# Shaping a minibinder for a ribonuclease P protein

The binder covers a stretch of β-sheet and the helices beside it, where nonpolar patches lie among many positively charged side chains. This surface belongs to the target, the ribonuclease P protein component from Puniceicoccales.

Target sequence: MTKGGERFRPGQRLRKSAEFNRPRNLGFTADCAGFVCRILPPMDPEAPPVKRLGLIASRRVGNAVIRNRAKRLLREIFRKNQAALPEACDVIIVVRSSYARYDYHNLEARFLKACKRFAEQ

Starting binder, 88 residues: SEEELEGVNFEEFPFIIEFLAEKNGKTVIAIIALSSDGDAQLVYASDSEDEAEEKVDALLDAIENEDEMSGEQIDAAFQEFLKYIEEQ

Computed backbone of the complex, before any changes:
């Protein structure tokens, strides 16, 4: 339905904190050296399963070339290794400037280790 | 794919985050702007990684903000992304 789907208006703000009532403490945060990886259970366990990825590469990571390389590497790692994740989960990756010290295989291995630790909890 | 850039005050919403999901075999990418208070607004959506990448880069280059997002801000952006995905 598109009624009430208007964009942000003066005097109307998006609801924030209440929509975060899902159990954050059931989520998992791993320091993957070149990035930080959060893995969270789905907001609605009754919804059809989906895996979602949030990528954050701020200006502190580098210029557009450096940021885009990080995003491409981490998207590929996420896509290639979805079998290591539950059918439904949310993954949030925050890129660090230090990511550039690691090649694809090192970043991938660290991601897989995070996935394994999430699955074991 | 539709684009929405108008009406966003990036001085008030200076944090930009990109989300990606696979739905029905299709990739959905959304760019969310955040305030320091964790209010979130969808800025752009596309099924093209190249278009989204270009938009994010343009926004980051135009926005003079060096602060890092808190976990609460990231969660707020993610909730806005979930609302968008449910509407697709």
């Amino acid at each position: 339905m598109t009624k009430g789907g208007e964009r942000f208006r003066p005097g109307q703000r998006l609801r924030k904190s209440a929509e975060f009532n899902r159990p954050r403490n059931l989520g998992f945060t791993a320091d993957c050296a070149g990035f930080v990886c959060r893995i969270l259970p789905p907001m609605d366990p009754e919804a059809p399963p989906v895996k979602r990825l949030g990528l954050i590469a701020s200006r502190r990571v580098g210029n557009a070339v450096i940021r885009n390389r990080a995003k491409r590497l981490l998207r590929e790692i996420f896509r290639k290794n979805q079998a290591a994740l539950p059918e439904a989960c949310d993954v949030i990756i925050v890129v660090r400037s230090s990511y550039a010290r690691y090649d694809y295989h090192n970043l991938e291995a660290r991601f897989l280790k995070a996935c394994k630790r999430f699955a074991e909890q | 794919s539709e684009e929405e850039l108008e009406g966003v005050n990036f001085e008030e919403f200076p944090f930009i985050i990109e989300f990606l999901a696979e739905k029905n075999g299709k990739t959905v990418i959304a760019i969310i702007a955040l305030s320091s208070d964790g209010d979130a607004q969808l800025v752009y959506a596309s099924d093209s990684e190249d278009e989204a990448e270009e938009k994010v880069d343009a926004l980051l280059d135009a926005i003079e903000n060096e602060d890092e997002m808190s976990g609460e801000q990231i969660d707020a952006a993610f909730q806005e992304f979930l609302k968008y995905i449910e509407e697709q």

Every structure and effect described here is computed, and none has been confirmed by experiment. Each round compares a variant with the reference, the best design so far, and its edits carry forward only if it becomes the new reference.

## Round 1

What does M69I do in a binder loop?

Prediction: Binding is about unchanged. Isoleucine rests against target I56 as methionine does, which suggests that either nonpolar side chain serves. The starting design remains the reference.

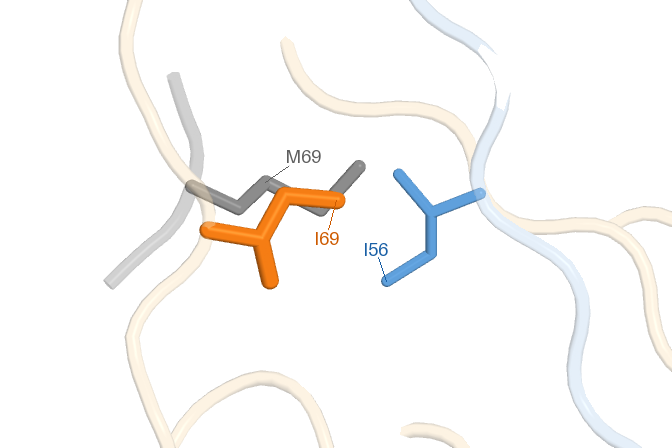
M69I beside target I56, with the old side chain gray, the new one orange and the target blue. Here and below, any dashes link polar atoms that lie close in one sampled model; some don't hold up in repeat predictions, and the text doesn't count them.

## Round 2

How does F19W, in the binder's second strand, fare?

Prediction: The effect is negative. F19 lies against target G54, whose lack of a side chain lets a ring approach the backbone. With tryptophan, the binder cannot be placed reliably, perhaps because the larger ring does not fit.

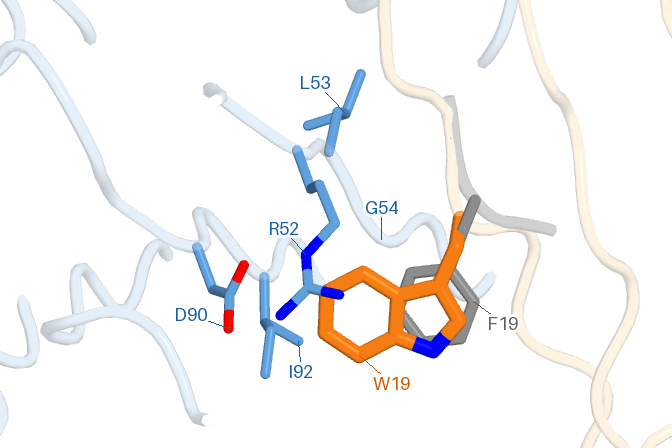
F19W with target R52, L53, G54, D90 and I92.

## Round 3

What follows from D75N+L82K in the binder's second helix?

Prediction: The pair is expected to impair binding. In the reference, D75 touches target F20, and L82 touches target M43 and R52. The variant has no dependable placement. Losing an acid and adding a base may suit this positive surface poorly, but neither edit is tested alone.

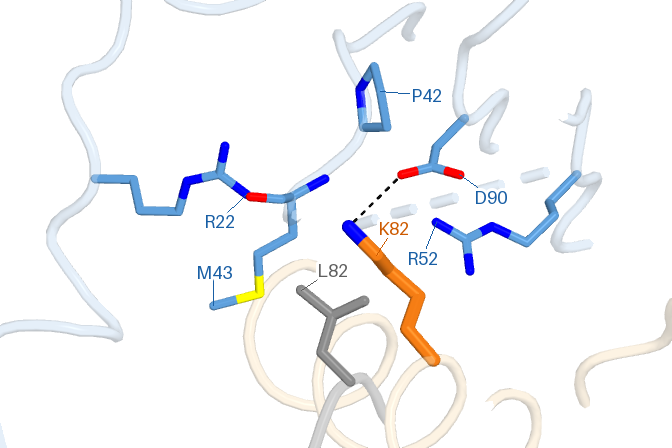
L82K with target R22, P42, M43, R52 and D90.

## Round 4

What happens when E53D shortens an acid in the binder's first helix?

Prediction: Binding improves, and this variant becomes the reference. Residue 53 stays against target N68 but trades its salt bridge with target R72 for bridges to K71 and R75 as the binder shifts. The shorter side chain seems to position its charge better.

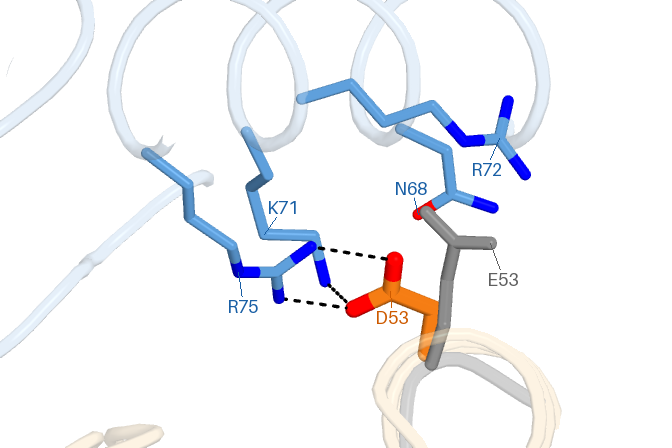
E53D with target N68, K71, R72 and R75.

## Round 5

How does L20Y, in the second strand, affect binding?

Prediction: The effect is positive, so L20Y joins the reference. Both residues make a backbone hydrogen bond to target L53 and touch target R75, but tyrosine also packs against target L53, F78 and R79. Its broad ring plausibly fills the space between strand and helix better. The binder also shifts, and its E22 loses a salt bridge to target R79.

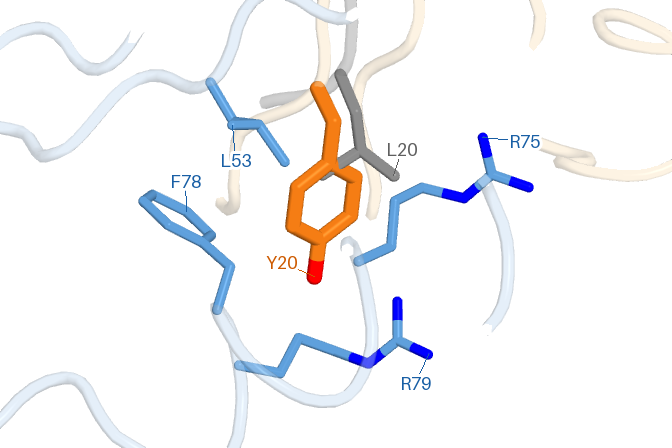
L20Y with target L53, R75, F78 and R79.

## Round 6

What does D53S do in the first helix?

Prediction: The variant is a poorer predicted binder. Aspartate bridges to target K71 and R75 and sits against N68, whereas serine only grazes them. A short side chain without the charge is apparently not enough.

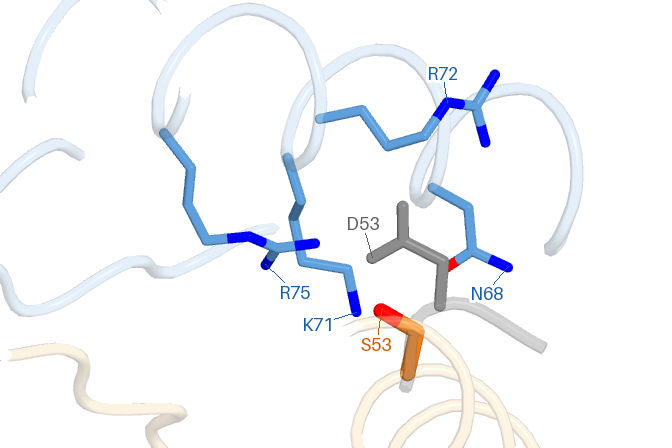
D53S with target N68, K71, R72 and R75.

## Round 7

What if A21G removes a methyl group from the second strand?

Prediction: The effect is strongly negative. Alanine touches target R52, while glycine holds no lasting contact. The binder moves, and its Y20 no longer packs against target F78 and R79. Glycine's flexibility may loosen the strand, spreading the cost to its neighbours.

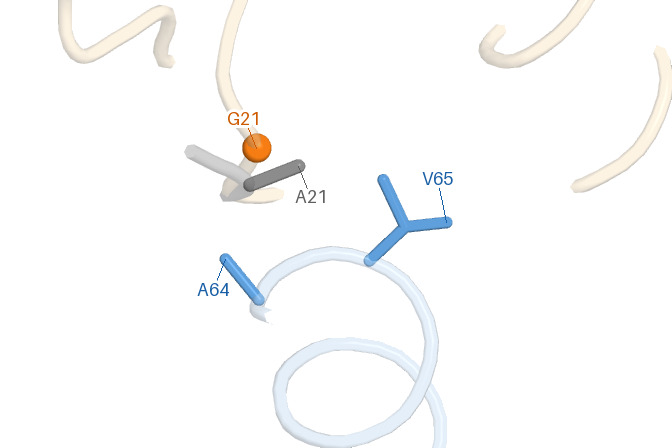
A21G with target A64 and V65, the old binder superimposed on the new placement.

## Round 8

How does E18H, in the same strand, compare?

Prediction: It greatly impairs binding. E18 pairs its backbone with target L55 and forms salt bridges with target K71 and R75. No reliable complex emerges with histidine, probably because this mostly neutral residue cannot replace those bridges.

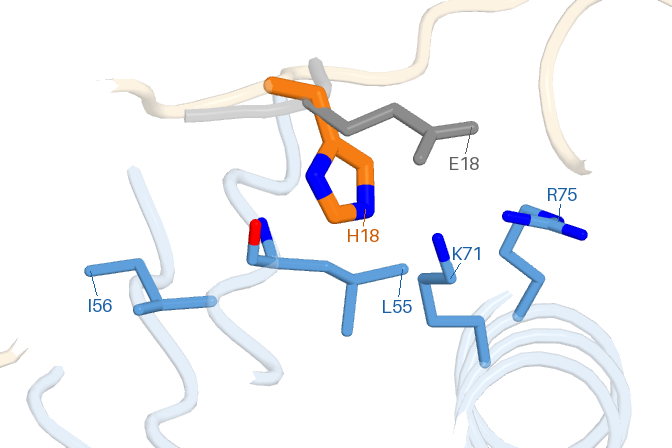
E18H, superimposed on the earlier placement, with target L55, I56, K71 and R75.

## Round 9

What comes of I17K+D53Y, in the second strand and first helix?

Prediction: This is a far poorer predicted binder, and its position on the target is uncertain. Lysine puts a charge where I17 nestles against target G54, I56 and I92, while tyrosine removes the acid facing target K71 and R75. Either or both could be responsible.

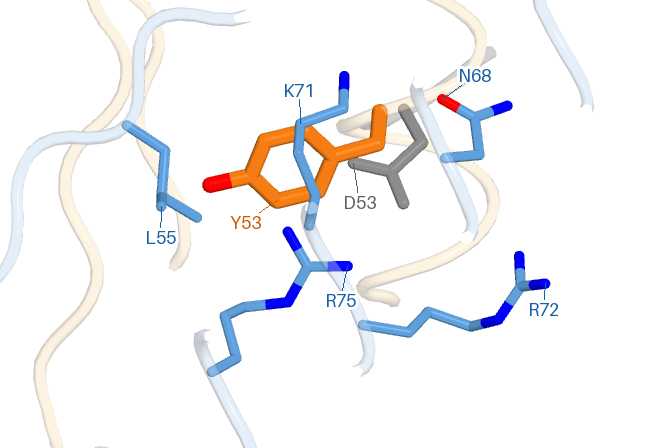
D53Y, superimposed on the earlier placement, with target L55, N68, K71, R72 and R75.

## Round 10

What does D57W+F81Q do across the first and second helices?

Prediction: Together the edits impair binding. D57 forms a salt bridge with target R67 and a hydrogen bond with N68, and F81 leans on target R52. The variant sits differently, with W57 against target F8, R13, L55 and R75, and Q81 just brushing target V65. The cost cannot be assigned to one edit.

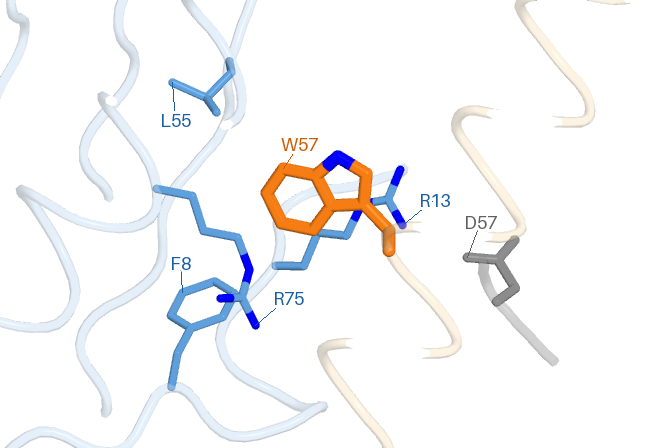
D57W with target F8, R13, L55 and R75, the old binder superimposed on the new placement.

## Round 11

How does I16A+N65S, in the second strand and a loop, fare?

Prediction: The effect is negative. I16 and N65 only skim target I56 and S58, respectively, and their replacements make no consistent contact. These small differences do not explain the result. Indirect losses may matter, since binder D67 lets go of target S58 and binder Y20 stops packing against target R79.

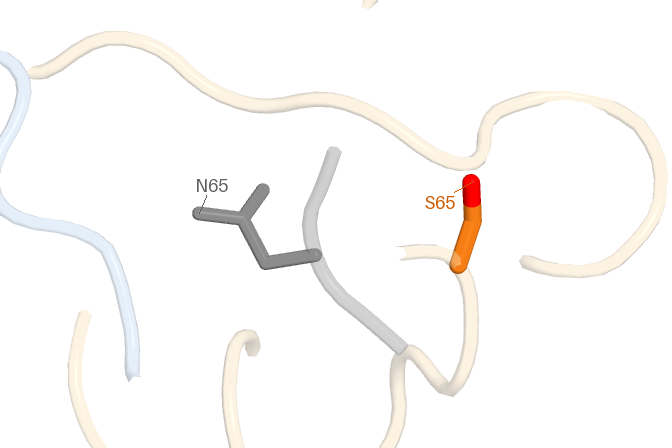
N65S, the old binder superimposed on the new placement, with no target residue near enough to draw.

## Round 12

What follows from G71E+L82N in the second helix?

Prediction: The variant is a better predicted binder, and both edits enter the reference. G71 has no regular partner, whereas E71 forms salt bridges with target R24 and R38. L82 by now hardly reaches target R52, while N82 packs against it and hydrogen-bonds to it. Both suit an arginine-rich surface, though their contributions cannot be separated.

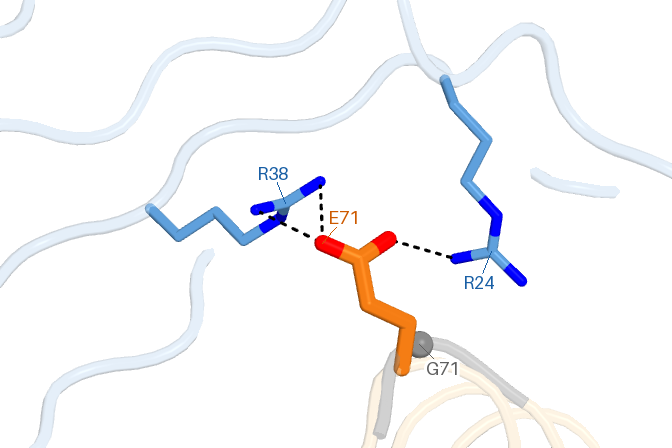
G71E with target R24 and R38.

## Round 13

What happens when Y20E places an acid in the second strand?

Prediction: The edit impairs binding. Glutamate keeps the backbone bond to target L53 and gains salt bridges to target R75 and R79, but loses contact with target F78. Aromatic packing appears to be worth more here than added charge pairing.

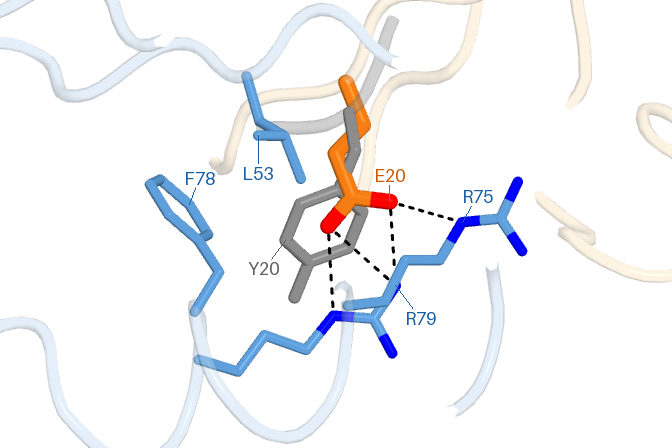
Y20E with target L53, R75, F78 and R79.

## Round 14

What does Y44L do in the binder's fourth strand?

Prediction: The effect is roughly neutral, and the reference stands. Neither side chain keeps contact with the target, which probably explains the tolerance.

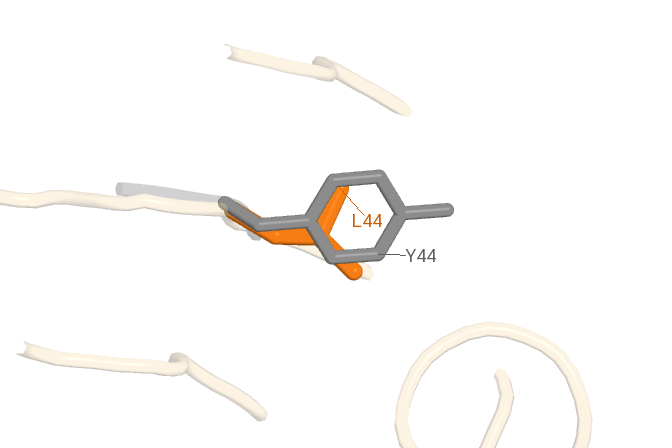
Y44L, with no target residue near enough to draw.

## Round 15

What if Y20F removes the ring's hydroxyl?

Prediction: Binding stays much the same, so the reference keeps tyrosine. Phenylalanine preserves the packing against target L53, R75 and F78. The hydrogen bond to target R79 disappears, while binder E22 regains its salt bridge there. The ring seems to matter more than the hydroxyl.

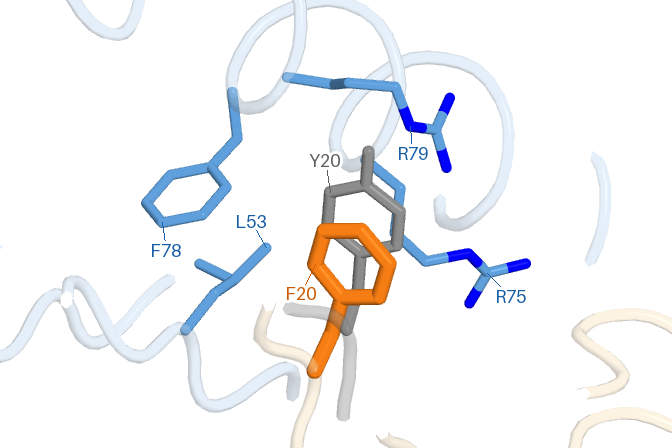
Y20F with target L53, R75, F78 and R79.

## Round 16

How does E49M, in the first helix, compare?

Prediction: It is a much poorer predicted binder. Methionine still touches target R75 but cannot make glutamate's salt bridges with target R75 and R79. Binder Y20 also loses its hydrogen bond to R79. The charge is the likely requirement here.

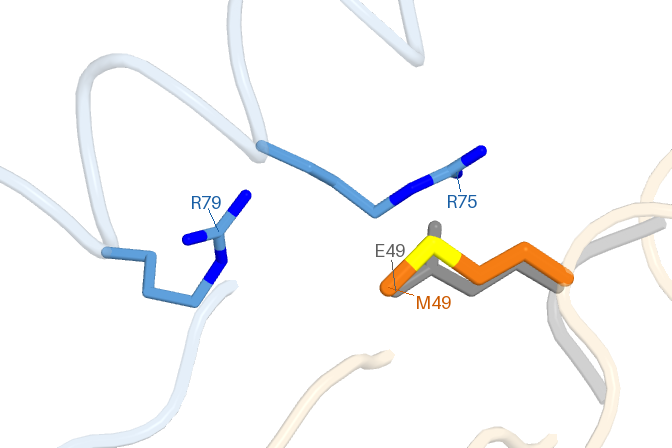
E49M with target R75 and R79.

## The resulting design

The best design carries L20Y+E53D+G71E+L82N. It is a far better predicted binder than the start, and its interface is modelled with confidence.

Final sequence: SEEELEGVNFEEFPFIIEFYAEKNGKTVIAIIALSSDGDAQLVYASDSEDEADEKVDALLDAIENEDEMSEEQIDAAFQEFNKYIEEQ

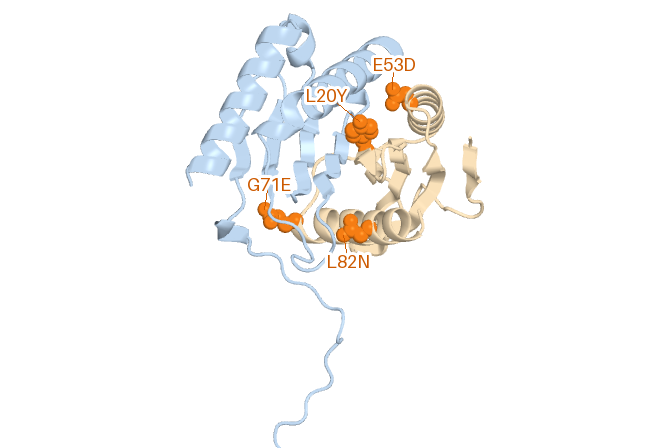
The whole final complex, with the target pale blue, the binder pale orange and side chains that differ from the start as orange spheres.

## What this target wants

The predictions favor a binder strand whose backbone pairs with target L53 and L55. Along it, they prefer an acid at 18, phenylalanine over tryptophan at 19, tyrosine or phenylalanine at 20, and alanine over glycine at 21. Nonpolar side chains at binder positions 17 and 69 cover target I56.

On the first helix, they favor glutamate at 49 and aspartate at 53, facing the target's K71, R75 and R79. Support for binder D57, E71, F81 and N82, which all meet target arginines, comes only from paired edits, as does that for I17.

The predictions argue against neutralizing the acids at 18, 49 and 53 and, more tentatively, against adding lysine at the interface. They also argue against trading the ring at 20 for an acid: even on this positive surface, the site beside target F78 appears to prefer aromatic packing.